# Design review: a minibinder against a halobacterial blue copper protein

The starting design was a 66-residue minibinder that laid two helices across a mostly loop-built surface of its target, a blue (type 1) copper domain-containing protein from Halobacteria. All structures and binding effects described here came from computation, not experiment.

Target sequence: MTRRRRFLTAVASGTILGLAGCNSGTFGPNERQLDARRTDLQERNDAVVGMVTPDNTFEPATVTIGVGERVGWINDSEWGHTVTAYEDGIPDEAAFFTTGEYDTERAARDAWPDGDLEVGETYEHTFEVAGEYDYFCVPHEDEMVGTVIVKDE

Starting binder: QSREERIRRIRRILRRAERQLRRLHQIYRAAYYSGASRAALRFVLRHVRIQRRVVRFIRRKLREVQ

Computed backbone of the complex, before any changes:
């Protein structure tokens, strides 16, 4: 089931959504530069999540790390995206996190588009409290959600 | 000045989102008339619907700032 959905998305994305225009060539990185940034992010982080077209999704949508470990996000698409925690979807003791450095989920939502990562930009966060962390992209909330599972051993 | 910059940014995002919605409609029509499978058509239609919600969200944000 999961593998079929991923396969259809991969086959359709190159044809259906016209990935040829991912970078206008004026301000964004090319594909080789994006690959280098992903590699660098992988070396610094315990998990890496892409923000991808055509679905406007976090890939992978769920990652599992240990307490004190670090996740990096990279925007692999030409659309702006945020990484924004649901305040009620993270452990009570955990720090709120969002791109743009807002203190609350409401503030992050209200500030859009200021919290957007542009193509090739990255965001990193260290998770100090065990538990489940649900997060979303503000403009794409209906379909663009993700989860970090932080295990205590 | 910051408000005007914010409006211009939102308008730029909206124009790009509207172009993508038009592109998705064109893809759906081309797939339909070329005899694409029901599964392929549902996949494209799902993306059309998602993009329409994105456009509505951006239009709402623009109204809120104006």
């Amino acid at each position: 089931m999961t593998r079929r959905r991923r396969f259809l998305t991969a086959v359709a994305s190159g044809t259906i959504l016209g990935l040829a225009g991912c970078n206008s060539g004026t301000f964004g990185p090319n594909e080789r530069q994006l690959d280098a940034r992903r590699t660098d992010l992988q070396e610094r982080n315990d998990a890496v999540v892409g923000m991808v077209t055509p679905d406007n999704t976090f890939e992978p949508a769920t990652v599992t790390i240990g307490v004190g470990e670090r996740v990096g996000w990279i925007n692999d698409s030409e659309w702006g995206h945020t990484v924004t925690a649901y305040e009620d979807g993270i452990p009570d003791e955990a720090a709120f996190f969002t791109t743009g450095e807002y203190d609350t989920e409401r503030a992050a939502r209200d500030a859009w588009p200021d919290g957007d990562l542009e193509v090739g930009e990255t965001y990193e966060h260290t998770f100090e409290v065990a538990g489940e962390y649900d997060y979303f992209c503000v403009p794409h909330e209906d379909e663009m959600v993700g989860t970090v599972i932080v295990k205590d051993e | 000045q910051s408000r005007e910059e914010r409006i211009r940014r939102i308008r730029r995002i909206l124009r790009r989102a509207e172009r993508q919605l038009r592109r998705l409609h064109q893809i759906y029509r081309a797939a339909y008339y070329s005899g694409a499978s029901r599964a392929a058509l549902r996949f494209v239609l799902r993306h059309v619907r998602i993009q329409r919600r994105v456009v509505r969200f951006i239009r709402r944000k623009l109204r809120e700032v104006q």

On binder helix 1, R6, R9, I10 and I13 met the target stretch from D110 to E118, while R16 and Q20 rested on target W79. On helix 2, V54, F57, I58 and K61 covered a patch formed by target W112, V138, P139 and H140. Nearby, binder R46, H47 and R53 faced the target's acidic D55, D142 and E143.

## 1. R16→H + L24→I + R53→D

After these edits, the binder showed a predicted loss in affinity relative to the start, which was kept. Binder R16 had hydrogen-bonded to the backbone of target E78, L24 had grazed target I16 and L17, and R53 had formed salt bridges with target D142 and E143. The variant could not be placed reliably. Aspartate facing two carboxylates probably caused repulsion, though no edit was isolated.

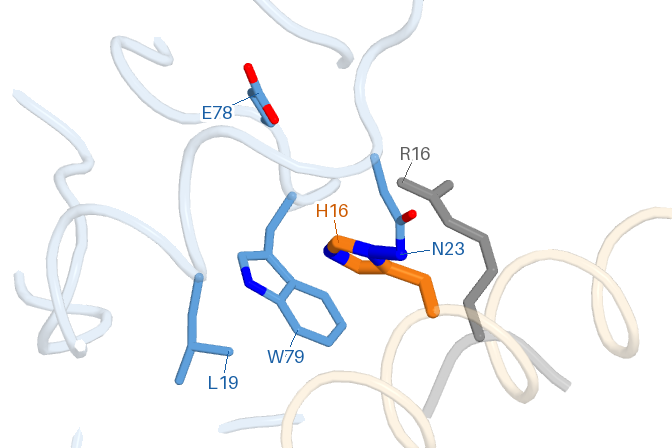
R16→H with target L19, N23, E78 and W79, showing the old side chain in gray, the new in orange and target residues in blue. Here and below, any dashes link polar atoms that lie close in one sampled model; the text goes by what most predictions agree on, which may be fewer bonds.

## 2. H47→R

Carrying H47→R, the binder formed a modelled interaction far weaker than that of the start. The histidine had hydrogen-bonded to target D55, and no dependable pose emerged with arginine. Its charge should suit an aspartate, so its length may have been the obstacle.

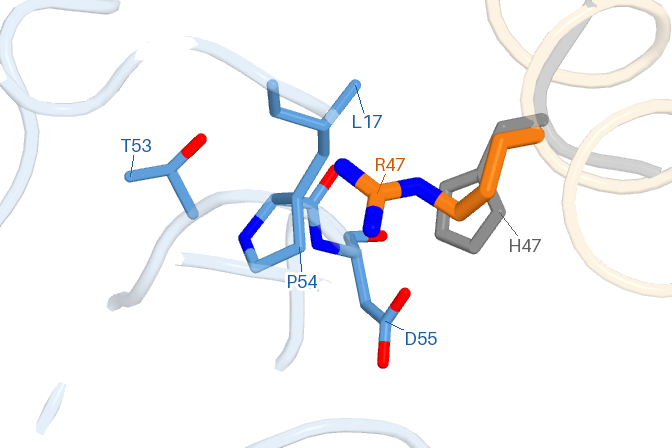
H47→R laid onto the earlier pose, beside target P54 and D55.

## 3. K61→W

The K61→W variant was predicted to bind far more weakly than the start. Lysine had lain against target W112 while hydrogen-bonding to the backbone of target R109. The new pose was uncertain, but a rigid, bulky indole presumably could not do both jobs.

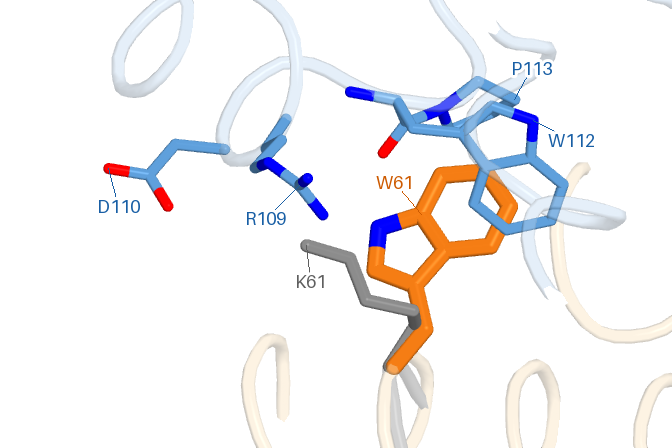
K61→W laid onto the earlier pose, near target R109, D110 and W112.

## 4. R9→W

After R9→W, computed affinity fell far below that of the start. Arginine had rested on target P113, hydrogen-bonded to its backbone and paired with target D114 and E118. Tryptophan has no charge to offer those acids, which may explain why no convincing pose remained.

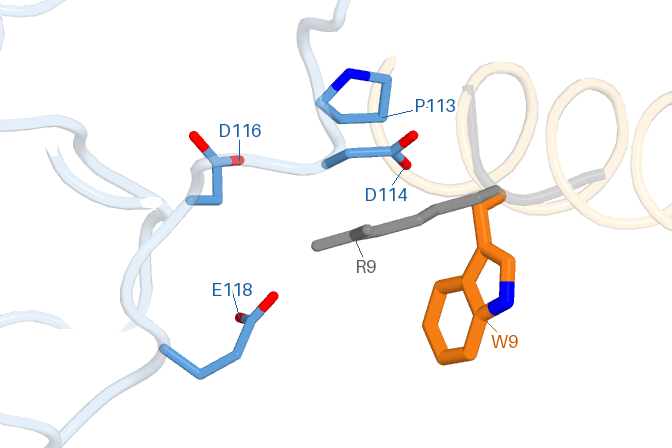
R9→W laid onto the earlier pose, near target P113, D114 and E118.

## 5. R16→K

Carrying R16→K, the binder formed a stronger predicted interaction than the start and became the best design so far. Lysine kept the hydrogen bond to the target E78 backbone and the contact with target W79, and now also packed against E78. Its slimmer end probably fitted this loop more closely while preserving the positive charge.

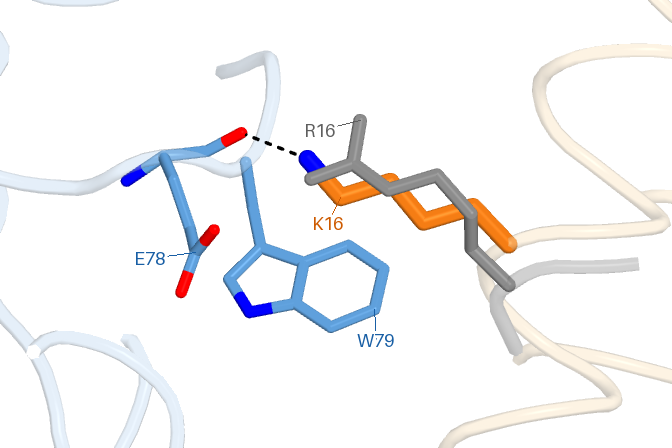
R16→K beside target E78 and W79.

## 6. K61→H

The K61→H variant was expected to bind far more weakly than the best design so far and was dropped. Lysine had touched target W112 and reached the backbones of target R109 and D110. Histidine, like tryptophan, left the pose unresolved, suggesting that a ring suited this position poorly.

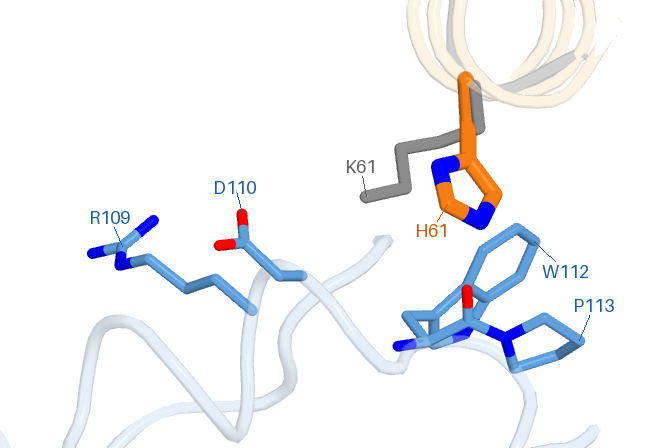
K61→H laid onto the earlier pose, near target R109, D110 and W112.

## 7. H47→N + V54→Y + K61→Q

After these edits, the binder showed a large predicted gain in affinity over the best design so far, and all three were carried forward with K16. Binder V54 had touched only target H140, whereas tyrosine spanned target W79, P139 and H140. Binder N47 rested on target P54 in place of the old hydrogen bond to target D55. Binder Q61 lost lysine's backbone hydrogen bonds but stayed on target W112, which binder I10 now also reached.

A broad aromatic side chain among three target rings was a plausible source of the gain, although its share could not be separated from those of the other edits.

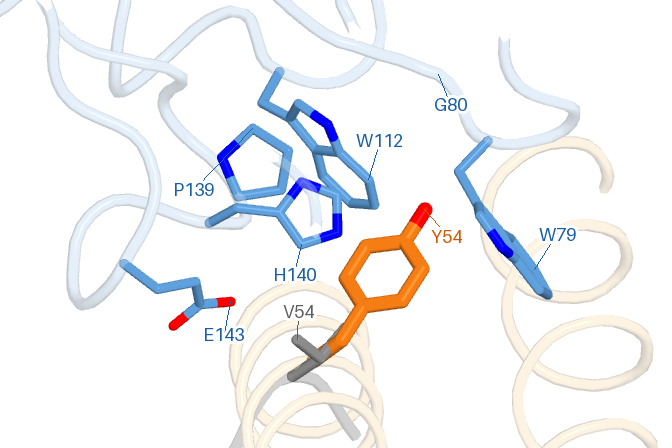
V54→Y among target W79, P139 and H140.

## 8. A17→M + I50→T + Y54→T

Carrying these edits, the binder formed a far weaker modelled interaction than design 7, the best design so far. Binder A17 had skimmed target W79, I50 had lain against target D55 and E143, and Y54 had bridged the three target rings. The variant had no reliable pose. Threonine was probably too small to replace tyrosine, and methionine may have crowded target W79.

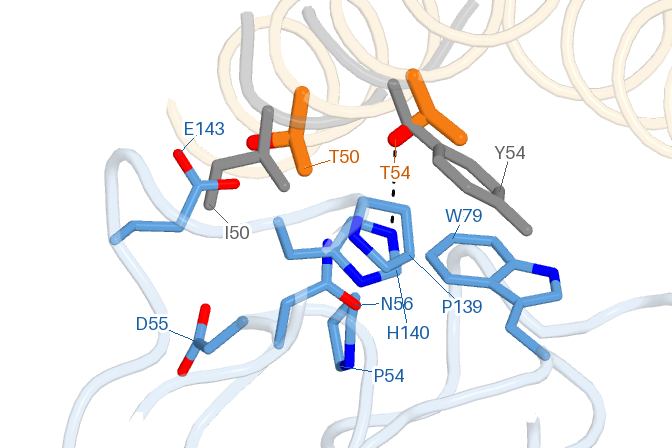
I50→T + Y54→T with target D55, W79, P139, H140 and E143.

## 9. L24→V + R53→A + I58→L

This variant was predicted to bind far more weakly than the best design so far. Alanine removed binder R53's salt bridges to target D142 and E143, while L58 still met target W112 and V24 only brushed target L19. Elsewhere, binder I10 and K16 lost their packing on target W112 and E78 respectively, and binder Q1 and A17 picked up target D114 and W79. The missing salt bridges seemed the likeliest cause, consistent with design 1, but neither design tested position 53 alone.

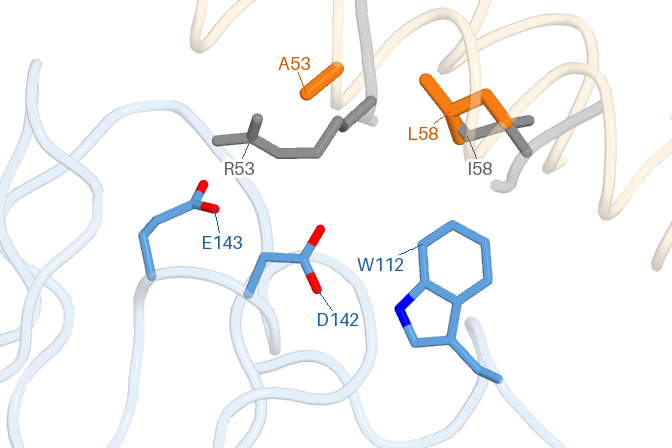
R53→A + I58→L with target W112, D142 and E143.

## 10. A31→L

After A31→L, computed affinity was about level with the best design so far, and the edit was not kept. The pose shifted, but neither side chain at this helix 1 position held a steady contact with the target, so the added hydrophobic surface apparently went unused.

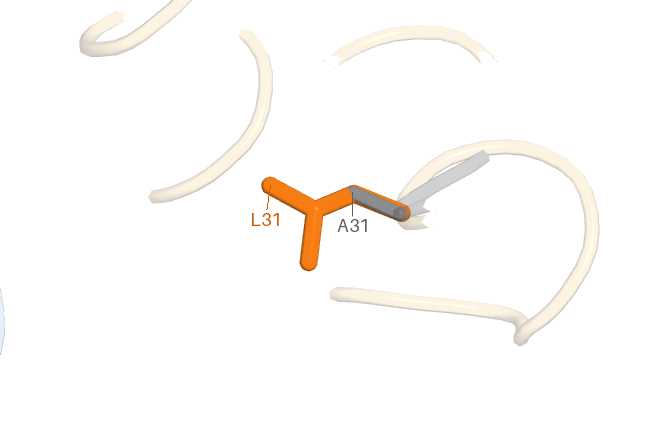
A31→L with the old binder laid onto the new pose and no target residue near enough to draw.

## 11. R6→Q + R23→L + Y54→F

Carrying these edits, the binder formed a far weaker predicted interaction than the best design so far. Binder R6 had hydrogen-bonded to the backbones of target D110 and W112, while R23 had no stable partner. Phenylalanine kept the ring of binder Y54 but lacked its hydroxyl. Either that group or arginine's reach at position 6 may have mattered, and there was no trustworthy pose to help decide.

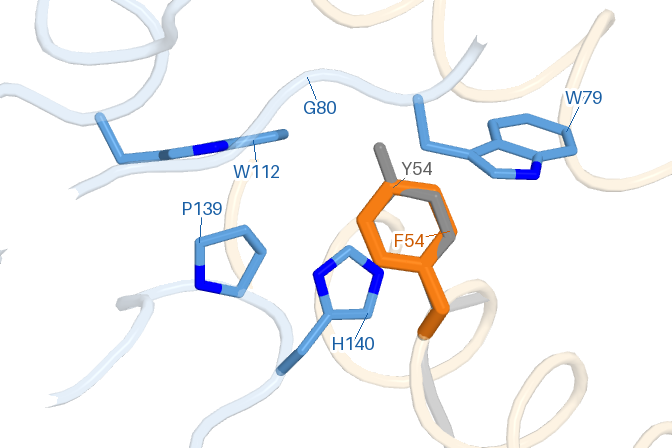
Y54→F laid onto the earlier pose, among target W79, P139 and H140.

## 12. R46→E + Y54→Q + Q61→M

This variant was expected to bind far more weakly than the best design so far. In that design, binder R46 formed a salt bridge with target D55, Y54 covered the ring cluster and Q61 lay on target W112. The variant's placement was uncertain. Reversing a charge beside an aspartate and removing an aromatic ring could both have been costly.

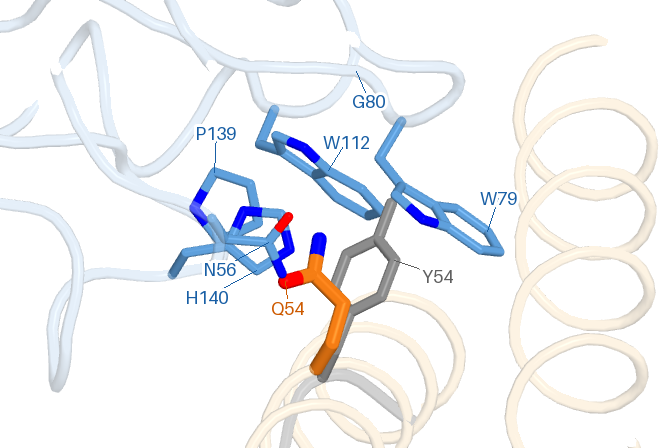
Y54→Q laid onto the earlier pose, among target W79, P139 and H140.

## 13. I10→M + F43→R + I50→T

After these edits, predicted affinity roughly equalled that of the best design so far, which was retained. Binder M10 covered target W112 and P113 as isoleucine had, and R43 gave up only faint contacts with target P54 and D55. Binder T50 kept target E143 but lost D55, while binder Q1 gained a hydrogen bond to target D114. The tolerance of T50 here suggested that design 8 had suffered mainly from its other edits.

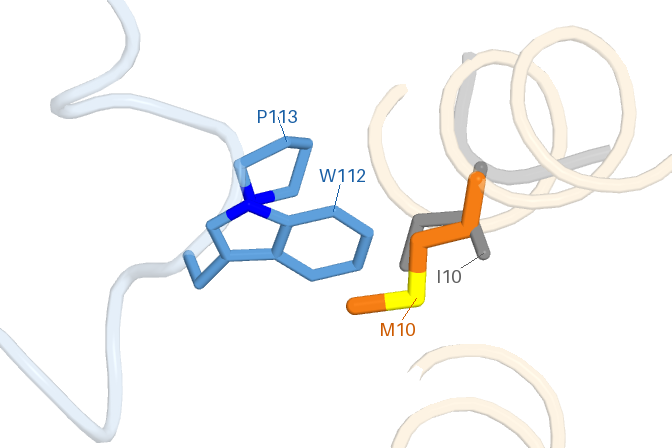
I10→M beside target W112 and P113.

## 14. Q20→V + I58→Y + Q61→M

Carrying these edits, the binder formed a far weaker modelled interaction than the best design so far. Binder Q20 had rested on target W79, and both I58 and Q61 on target W112. Valine may have been too short or tyrosine too bulky, but without a dependable pose the cause stayed open.

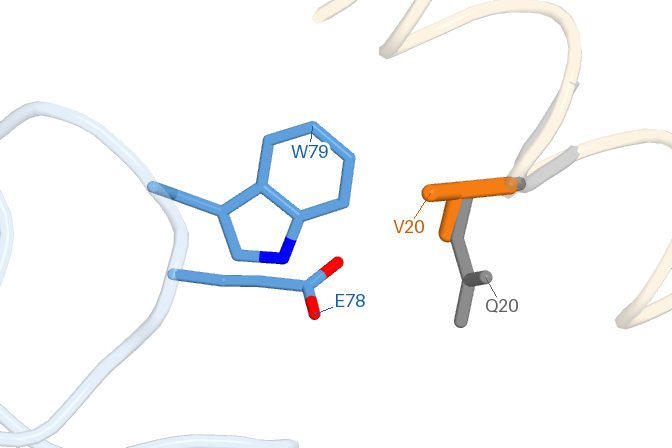
Q20→V laid onto the earlier pose, beside target E78 and W79.

## 15. V44→W + R46→Y + I50→Y

This variant was predicted to bind far more weakly than the best design so far. In a shifted pose, binder W44 reached target T15, where valine had had no steady partner, and Y46 met target R4. Binder Y50 touched target N56, H140 and E143 and hydrogen-bonded to the N56 backbone. However, the salt bridge to target D55 was gone, as was binder R53's packing on target D142. The new aromatic contacts apparently did not repay the disturbance along this acidic edge.

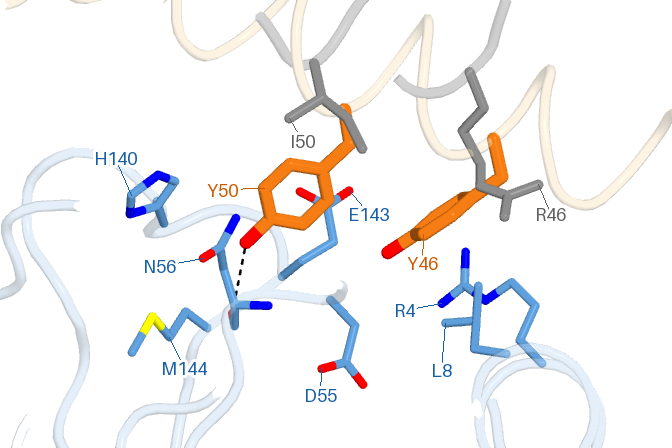
R46→Y + I50→Y with target R4, D55, N56, H140 and E143.

## 16. R23→I + Q51→I + Y54→A

After these edits, computed affinity dropped far below that of the best design so far. Binder R23 had made no lasting contact and Q51 had only grazed target W79, whereas Y54 had packed against target W79, P139 and H140. Loss of the tyrosine was therefore the leading suspect, though the variant could not be positioned with confidence.

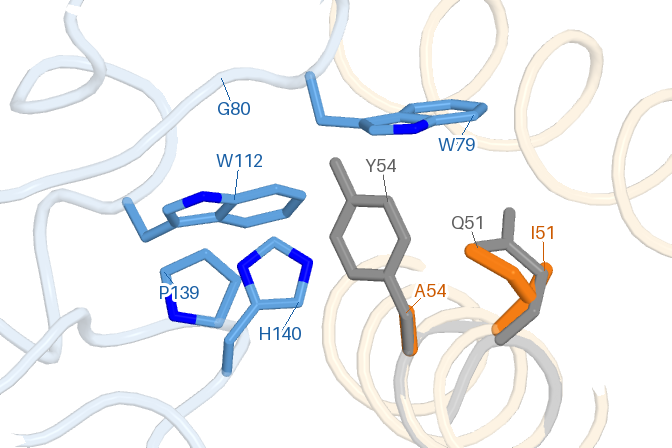
Q51→I + Y54→A laid onto the earlier pose, near target W79, P139 and H140.

## 17. A40→L

Carrying A40→L, the binder formed a predicted interaction that about matched the best design so far, and the edit was not adopted. Alanine had had no steady partner, whereas leucine reached target V11, and binder I27 gained a contact with target I16. These contacts lay outside the main site and seemed to add little.

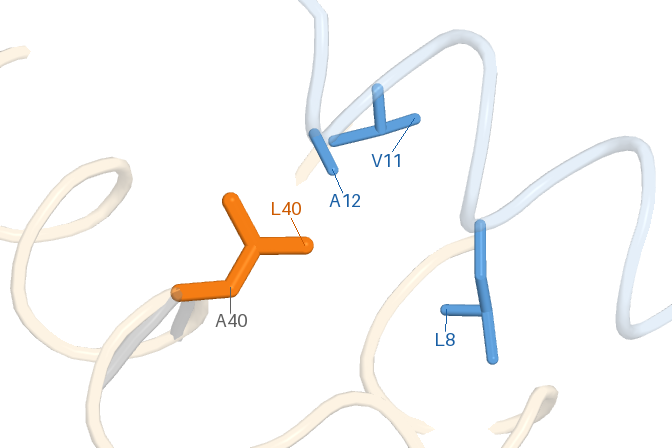
A40→L near target L8, V11 and A12, with the old binder laid onto the new pose.

## The final design and what the target favors

Design 7, carrying R16→K + H47→N + V54→Y + K61→Q, was the best overall. It was predicted to bind far more strongly than the start, with a confidently modelled interface.

Final binder: QSREERIRRIRRILRKAERQLRRLHQIYRAAYYSGASRAALRFVLRNVRIQRRYVRFIRRQLREVQ

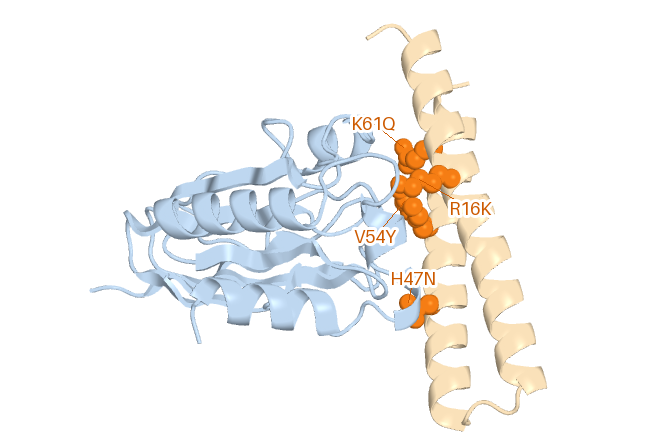
The whole final complex, with the target in pale blue, the binder in pale orange and side chains that differ from the start as orange spheres.

The predictions favored hydrophobic cover over the target's rings: binder I10 and I13 on target W112 and P113, F57 and I58 around target W112, and Y54 across target W79, P139 and H140. Every design that replaced Y54 fared far worse, although always with other edits present.

Around that core, they favored positive side chains facing acids: binder R9 by target D114 and E118, R46 by target D55, and R53 by target D142 and E143. Binder R6 and K16 supplied hydrogen bonds to the target backbone, and lysine at 16 was the only gain traced to a single edit. The neutral amides N47 and Q61 were accommodated alongside Y54.

On the binder, the predictions argued against tryptophan at 9, arginine at 47, and tryptophan or histidine at 61. Less directly, they disfavored removing or reversing the charges at 46 and 53. Positions 10, 43 and 50 allowed some variation, while leucine at 31 or 40, away from the main site, brought no predicted benefit.